The binder covers a patch where helices meet loops on a peptidoglycan binding-like domain-containing protein from Pseudomonadota. Alanines, a proline and a leucine make the middle of the patch largely nonpolar, while arginines and lysines stand around it. The binder is a helical miniprotein of 88 residues. All structures here are models, and every binding outcome is predicted from them rather than measured.

Target sequence: MALKARLFAGDQKLEAALVSDPAHIVRGAAGEHVRKIQIALVRLDGAAIKDDGIFGPRTEAAVLAFKRKRDIVNRSYQSQADGIVGKMTMAALDQEMTVLESDTRITVEGSLCRFATTPIPNFRS

Starting binder: SIPAWLDAIMDSFDKKMDELEKAKASLTKKMVRKVFKEMKKEFRKNKPKMSKNAKEELKGYFYILADYANYVDKKLSLEVLKKVADSV

Co-folded model of the target and the binder:
């Protein structure tokens, strides 16, 4: 399964995070893939973070907030939600960004029509 | 943009999380409890200014703290989680 949101599509590290537990993205990560996660958190949740490409505690807290709002929990013996961008979180980010990118396209020119799904997987935002 | 008061709290909390991370194997229950007390104080002081989004993001730091607490004392971790649930 490949990432569909225009923001994420084609990013090798994000694609890996979607399908592989060892590829999850955690505090200490840096790079363009982290910047894209930060952009999504700002756009989807209004997170009070910068898109500086540095996964620090502030980004970790924003990921936690994102996951808690959506009930994305790690059911390990000791954790509720954690600040890790794993398979479920990456899928949720991609799904919601895909909707957001579609709504932006459909609502161009100020229309408030009910947002229709589109068959195009890689929207431009 | 991020309001200056929120940015300042988040910077303060960032530093505290970094301090705990640097402790590694030297992390103690006393260190975690001290940070917890300080964060609660700062949260309460600024609570009247907080939007729903600001509260949720600042609560994220308490979840991070609970993870550190869990390495040193599971009861302390549960105490942190309970306080977050009770709207810190």
């Amino acid at each position: 399964m490949a990432l569909k949101a225009r923001l994420f599509a084609g990013d090798q590290k994000l694609e890996a995070a979607l399908v592989s537990d060892p590829a999850h993205i955690v505090r200490g990560a840096a790079g363009e893939h982290v910047r894209k996660i930060q952009i999504a958190l700002v756009r989807l949740d209004g997170a009070a973070i910068k898109d500086d490409g540095i996964f620090g505690p502030r980004t970790e807290a924003a990921v936690l907030a994102f996951k808690r709002k959506r009930d994305i929990v790690n059911r390990s013996y000791q954790s509720q939600a954690d600040g890790i961008v794993g398979k479920m979180t990456m899928a949720a980010l991609d799904q919601e960004m895909t909707v957001l990118e579609s709504d932006t396209r459909i609502t161009v020119e100020g229309s408030l029509c009910r947002f229709a799904t589109t068959p195009i997987p890689n929207f431009r935002s | 943009s991020i309001p200056a008061w929120l940015d300042a709290i988040m910077d303060s909390f960032d530093k505290k999380m970094d301090e705990l991370e640097k402790a590694k194997a030297s992390l103690t229950k006393k260190m975690v409890r001290k940070v917890f007390k300080e964060m609660k104080k700062e949260f309460r002081k600024n609570k009247p200014k907080m939007s729903k989004n600001a509260k949720e993001e600042l609560k994220g730091y308490f979840y991070i703290l609970a993870d550190y607490a869990n390495y040193v004392d599971k009861k302390l971790s549960l105490e942190v989680l309970k306080k977050v649930a009770d709207s810190v």

In the starting model, the binder's first helix presents acidic side chains to target Arg58 and Arg27, and its third helix lies across target Ala61 and Leu64. Each mutant is built on, and compared with, the best design so far, called the parent sequence.

The first mutant is Asn53Pro, in the binder's third helix, where the asparagine hydrogen-bonds to target Lys69 and the backbone of target Asp45. Its predicted binding is judged far worse than that of the parent sequence, and no reliable pose emerges. Proline cannot make those side-chain hydrogen bonds, and the starting interface may be unable to spare them.

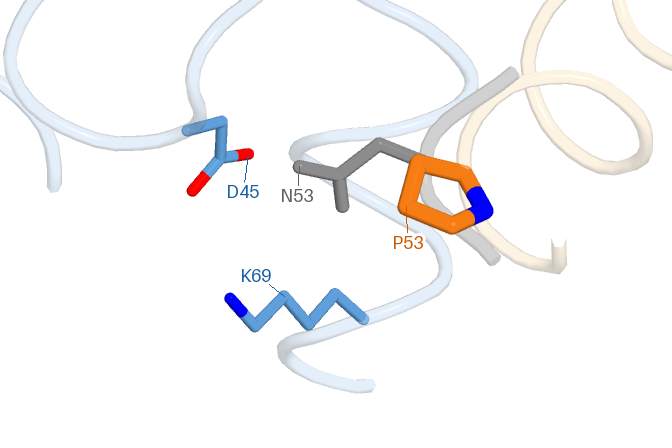
Asn53Pro beside target Asp45 and Lys69, with the old side chain in gray, the new one in orange and target residues in blue. These views use one predicted model apiece and draw its polar contacts as dashes; the discussion ignores those that don't recur across predictions.

Asp7Tyr alters a first-helix residue that engages target Arg58 through a salt bridge and a backbone hydrogen bond. Following the replacement, the modeled complex shows severely impaired binding and no dependable arrangement. A neutral aromatic ring is probably a poor substitute for a carboxylate beside arginine.

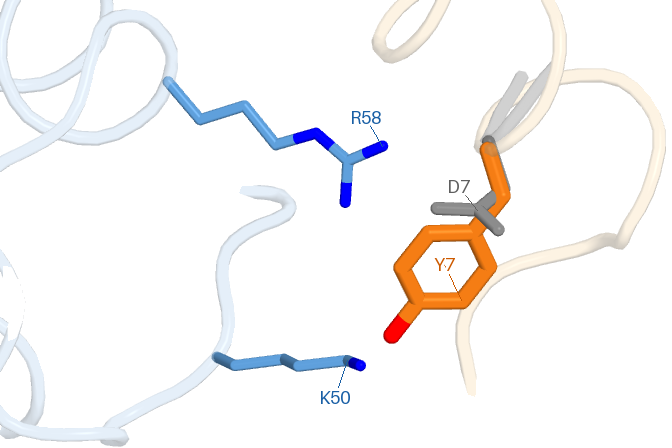
Asp7Tyr with target Lys50 and Arg58.

Ile2Ser changes the binder's N-terminal loop, where isoleucine rests against target Ala48 and Ile49. Predicted binding falls steeply, and the binder's placement becomes uncertain. Small, polar serine presumably leaves this nonpolar stretch of target loop uncovered.

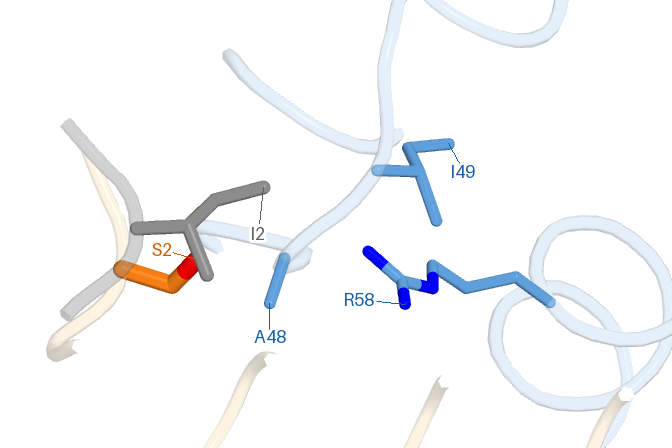
Ile2Ser with target Ala48, Ile49 and Arg58.

The next mutant pairs Asp11Tyr with Gly60Ile. Binder Asp11 forms a salt bridge with target Arg58, while Gly60, in the third helix, only grazes target Ala61 and Leu64. With both in place, the binder is predicted to underperform the parent sequence by far, without a settled pose. Lost charge, crowding by isoleucine, or both could be responsible.

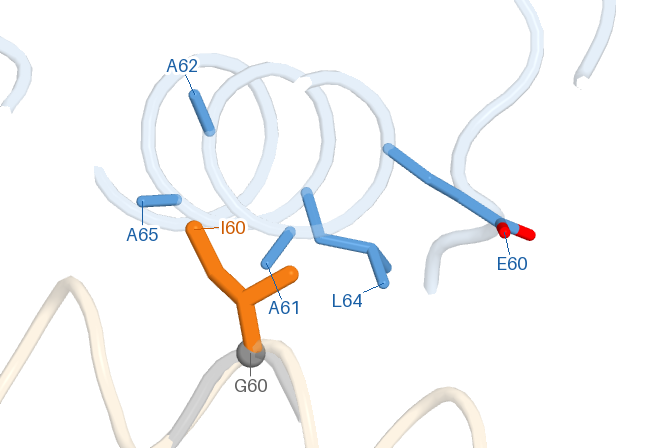
Gly60Ile, overlaid on the parent's pose, with target Glu60, Ala61, Ala62, Leu64 and Ala65.

Ile2Asp, Lys49Asp, Glu56Lys and Asn70Ser come together. Binder Ile2 covers target Ala48 and Ile49, Glu56 brushes target Ala65 and Arg68, and the other two make no lasting contact. This mutant performs much worse than the parent sequence in the prediction and cannot be placed reliably. Removing Ile2 is a plausible cause, given the serine result, although a lysine at binder position 56 might also be repelled by target Arg68.

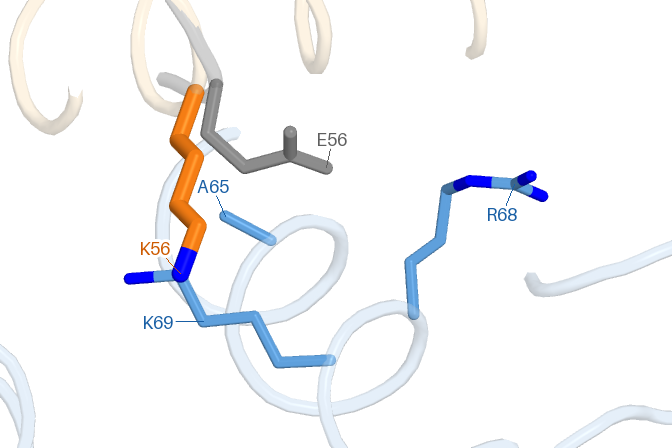
Glu56Lys, overlaid on the parent's pose, with target Ala65, Arg68 and Lys69.

Another mutant combines Met10Phe, Asp14Ser, Glu56Met and Gly60Lys. In the binder's first helix, Met10 lies against target Ala48 and Arg58, and Asp14 binds both the charge and the backbone of Arg58; Glu56 and Gly60 touch the target only lightly. Computationally it looks like a far poorer binder, with no trustworthy pose. Losing the aspartate and pushing lysine against the target helix are both suspects.

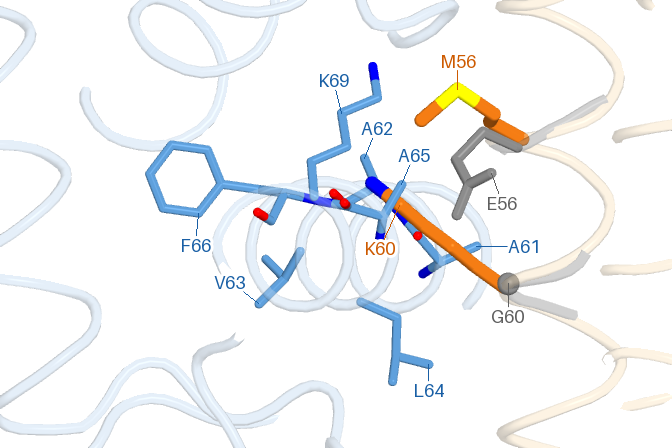
Gly60Lys and Glu56Met, overlaid on the parent's pose, with target Ala61 through Phe66 and Lys69.

Glu57Val replaces a third-helix residue that leans on target Ala47 and Ala48 and hydrogen-bonds to the Ala48 backbone. Against the parent sequence, its computed binding is judged far worse, and no convincing complex forms. Valine may be too short to repay the lost hydrogen bond with packing, and its branching next to the backbone suits helices poorly.

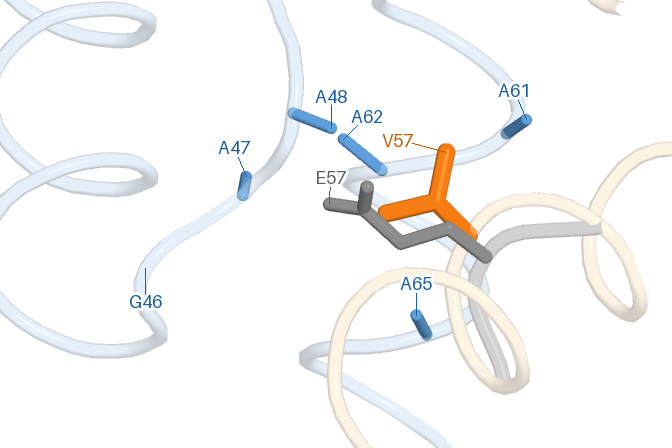
Glu57Val with target Gly46, Ala47, Ala48, Ala61, Ala62 and Ala65.

Glu57Leu replaces the same glutamate beside target Ala47 and Ala48, accompanied by Lys22Ala at a first-helix position with no steady target contact. Following these replacements, the complex shows improved predicted binding, and both enter the parent sequence. Binder Leu57 packs against target Ala48, Ala61 and Ala62, while Ala22 stays clear. Leucine, longer than valine, seems able to span this alanine-lined site, though its contribution is not isolated.

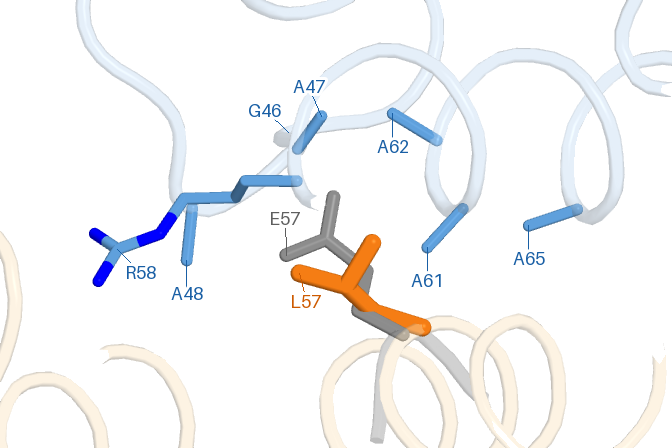
Glu57Leu with target Gly46, Ala47, Ala48, Arg58, Ala61, Ala62 and Ala65.

Asp11Gln, Glu21Asp, Ala66Leu and Leu81Phe are introduced together. Binder Asp11 and Glu21 pair with target Arg58 and Arg27 respectively, Ala66 has no regular contact, and Leu81, in the fourth helix, meets target Tyr77 and Gln78. Predicted binding is greatly reduced, leaving the pose unresolved. Neutralizing one acid and shortening another could undermine their salt bridges, but the added bulk may also matter.

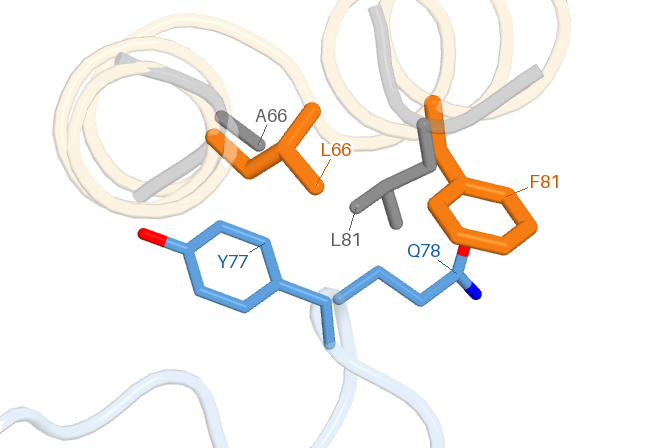
Leu81Phe and Ala66Leu, overlaid on the parent's pose, with target Tyr77 and Gln78.

Lys74Tyr changes a fourth-helix residue that has no persistent contact with the target. With tyrosine in place, the binder is expected to fall far short of the parent sequence, and its position is poorly defined. The contacts offer no explanation.

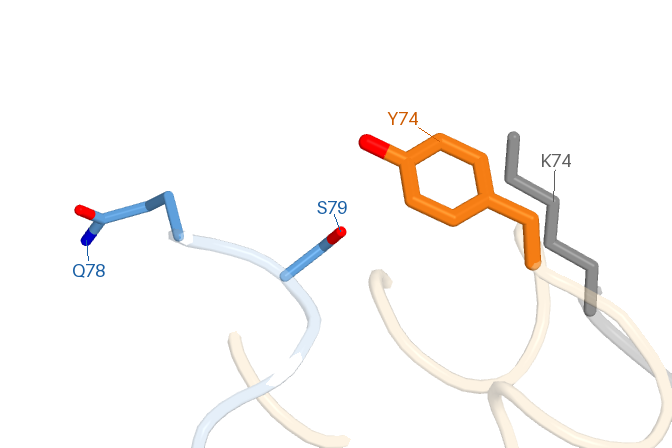
Lys74Tyr with target Gln78 and Ser79.

Glu21Pro and Leu81Phe alter the binder's salt bridge to target Arg27 and its packing against target Tyr77 and Gln78. The modeled mutant performs far worse than the parent sequence and finds no secure pose. Proline removes the charge and may distort the first helix, but phenylalanine, shared with an earlier unfavorable mutant, cannot be excluded as the cause.

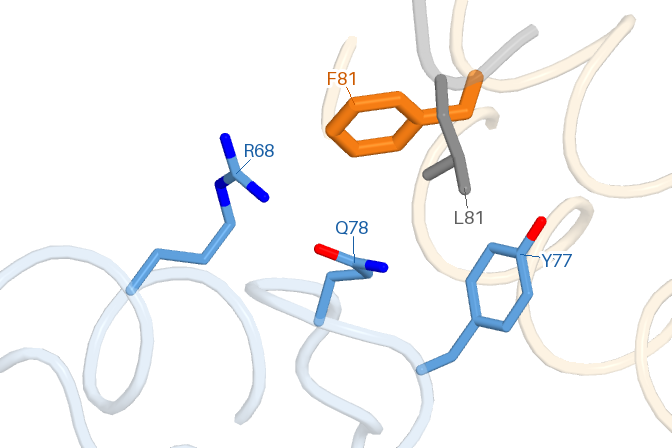
Leu81Phe with target Arg68, Tyr77 and Gln78.

Asp18Asn neutralizes a first-helix residue that just reaches target Pro57. The mutant looks like a better binder in the prediction and becomes the parent sequence. Binder Asn18 makes only glancing contact with target Pro57 and Arg27, which hardly explains the gain. An amide may sit more easily beside proline, or reduce repulsion among the binder's own acids.

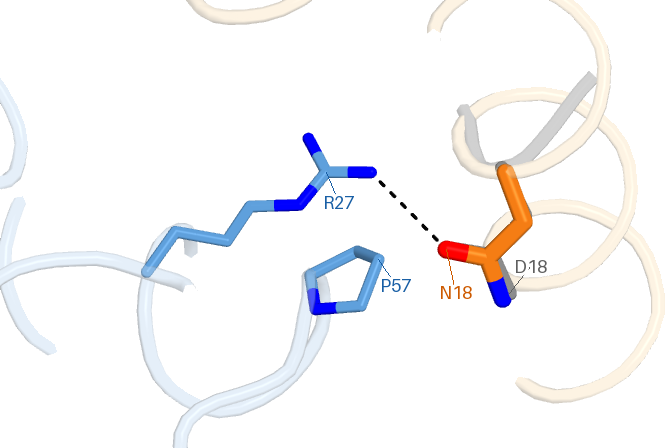
Asp18Asn with target Arg27 and Pro57.

Met10Leu, Asp14Asn, Leu57Val and Tyr61Asn all affect the center of the interface. Binder Met10 touches target Ala48 and Arg58, Asp14 holds Arg58, Leu57 occupies the alanine-lined site, and Tyr61 covers target Pro57, Arg58 and Ala61. Predicted binding is judged far below that of the parent sequence, with no credible pose. A salt bridge and considerable packing surface are given up at once, so the loss may have several sources.

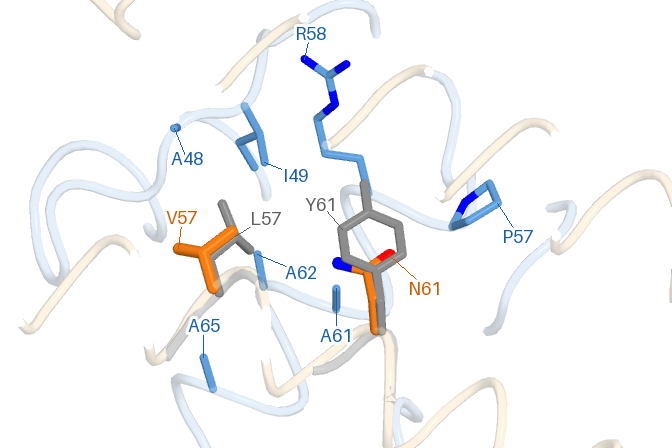
Leu57Val and Tyr61Asn, overlaid on the parent's pose, with target Ala48, Ile49, Pro57, Arg58, Ala61, Ala62 and Ala65.

The next mutant carries Asp11Ile, Asp14Glu, Asn18Ala and Gly60Asp. Both original aspartates pair with target Arg58; binder Asn18 skims target Arg27 and Pro57, and Gly60 skims Ala61 and Leu64. Following these replacements, modeled binding is badly impaired and the arrangement is indeterminate. The acids around the arginine may no longer fit it, and binder Asp60 would press a charge against nonpolar surface.

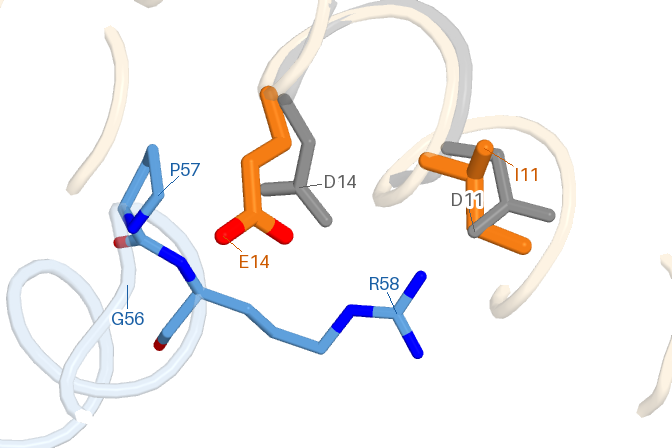
Asp14Glu and Asp11Ile, overlaid on the parent's pose, with target Gly56, Pro57 and Arg58.

Met10Phe now appears alone, replacing the methionine that lies against target Ala48 and Arg58. Predicted binding is essentially unchanged, and the parent sequence keeps methionine. The ring contacts Arg58 but not Ala48. Elsewhere, binder Asp7 gains a salt bridge to target Lys50, Asp14 meets target Pro57, and Asn53 meets target Gly46. Gains and losses apparently balance.

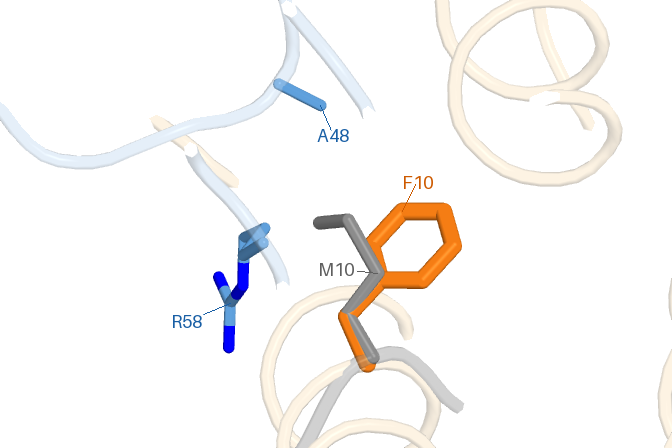
Met10Phe with target Ala48 and Arg58.

Tyr61Phe removes the hydroxyl from the binder ring covering target Pro57, Arg58 and Ala61. With phenylalanine in place, the binder is predicted to underperform the parent sequence by a wide margin. The ring keeps the same neighbors and binder Asp14 gains contact with Pro57, but the pose shifts. The hydroxyl may help set the binder's orientation, although no target hydrogen bond accounts for this.

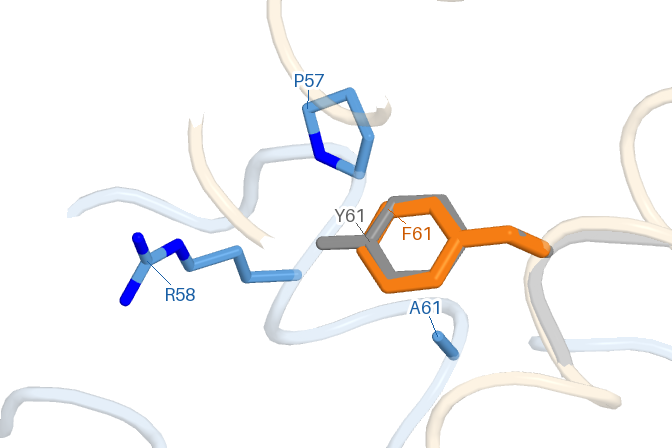
Tyr61Phe with target Pro57, Arg58 and Ala61.

Gly60Ala adds a methyl group where the binder's third helix passes lightly over target Ala61 and Leu64. The mutant is computed to perform better than the parent sequence and succeeds it. Alanine now packs against both residues. Binder Asp14 settles against target Pro57 and Arg58, and Asp7 gains a backbone hydrogen bond with Arg58, while Met10 loses target Ala48 and Tyr61 loses Arg58. The methyl probably fills a shallow gap and steadies the helix, where isoleucine, lysine and aspartate may have been too large or too polar.

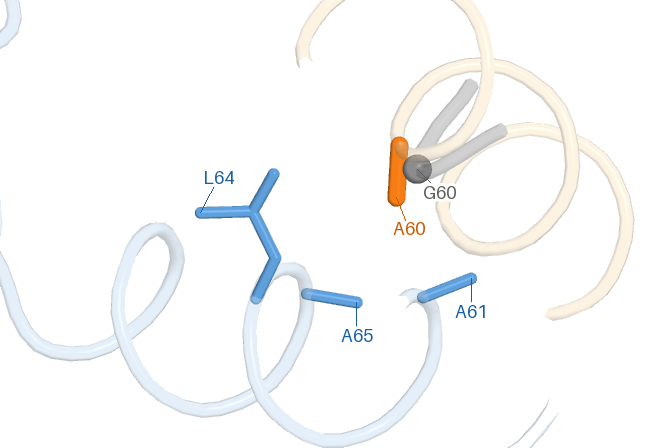
Gly60Ala with target Ala61, Leu64 and Ala65.

Met10Phe and Asn53Pro return, together with Lys52Glu and Val84Ala. Binder Met10 now touches target Arg58, Asn53 hydrogen-bonds to the backbone of target Asp45, and the other two have no stable contact. This mutant looks like a better binder in the model, and all four replacements join the parent sequence. Phe10 keeps the Arg58 contact, Pro53 rests on target Gly46, and Glu52 and Ala84 remain uninvolved. Binder Asp7 also pairs with target Lys50, Leu57 reaches Arg58, and Ala60 reaches target Ala65.

No single replacement can claim the gain. Proline, so unfavorable in the starting binder, may be acceptable now because the asparagine had already lost its bond to target Lys69 and nearby packing has improved.

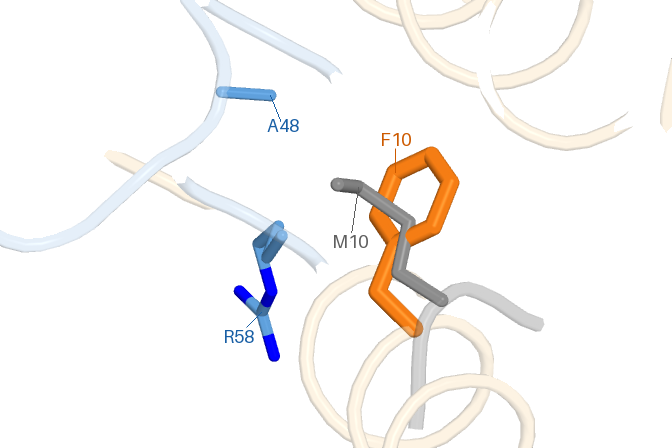
Met10Phe with target Ala48 and Arg58.

Asp11Gln and Leu57Ser change the binder's salt bridge to target Arg58 and the leucine nestled among target Ala48, Ile49, Arg58, Ala61 and Ala62. Predicted binding is judged far worse than that of the parent sequence, and no pose is well supported. Serine would leave the site mostly empty and glutamine lacks the charge; either could account for the loss.

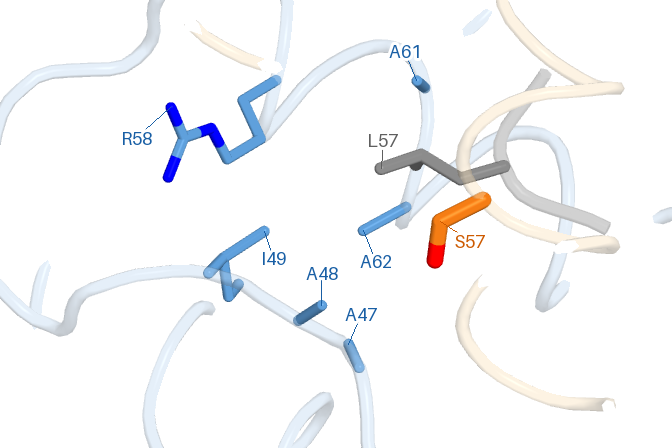
Leu57Ser with target Ala47, Ala48, Ile49, Arg58, Ala61 and Ala62.

The best design therefore carries Met10Phe, Asp18Asn, Lys22Ala, Lys52Glu, Asn53Pro, Glu57Leu, Gly60Ala and Val84Ala. It is predicted to bind far better than the starting binder, with a confidently modeled interface.

Final binder: SIPAWLDAIFDSFDKKMNELEAAKASLTKKMVRKVFKEMKKEFRKNKPKMSEPAKELLKAYFYILADYANYVDKKLSLEVLKKAADSV

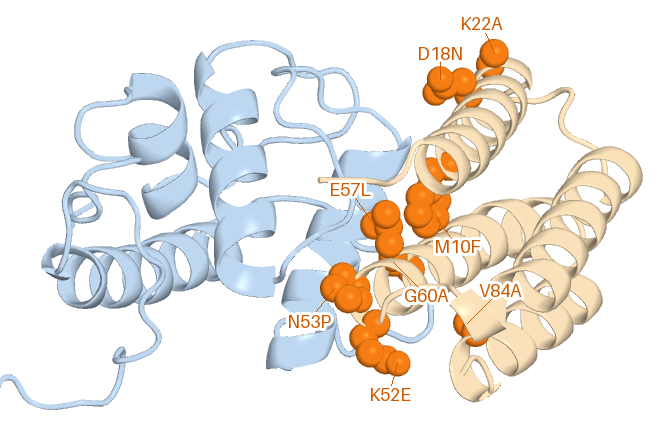
The whole final complex, with the target in pale blue, the binder in pale orange and side chains that differ from the start as orange spheres.

The predictions favor closely fitted nonpolar packing bordered by acids. Binder Asp7, Asp11 and Asp14 surround target Arg58, with Asp7 also reaching Lys50; only Asp7 is tested alone, but every mutant altering one of them is predicted to bind far worse. Binder Glu21 and Glu56 pair with target Arg27 and Lys69. Farther along the third helix, binder Ile64 packs on target Ala61, Tyr63 and Tyr68 hydrogen-bond to target Arg68 and Arg27, and Asp67 binds the target loop from Ser79 to Ala81, though none of these four is varied.

For packing, the models favor isoleucine at binder position 2, leucine at 57, alanine at 60 and tyrosine at 61. Position 10 accepts methionine or phenylalanine, position 18 prefers asparagine to aspartate, and proline at 53 depends on its context. They argue against removing the acids around Arg58, placing small or polar residues at 2, using valine or serine at 57, dropping the hydroxyl at 61 or putting tyrosine at 74, and, less conclusively, against bulk or charge at 60.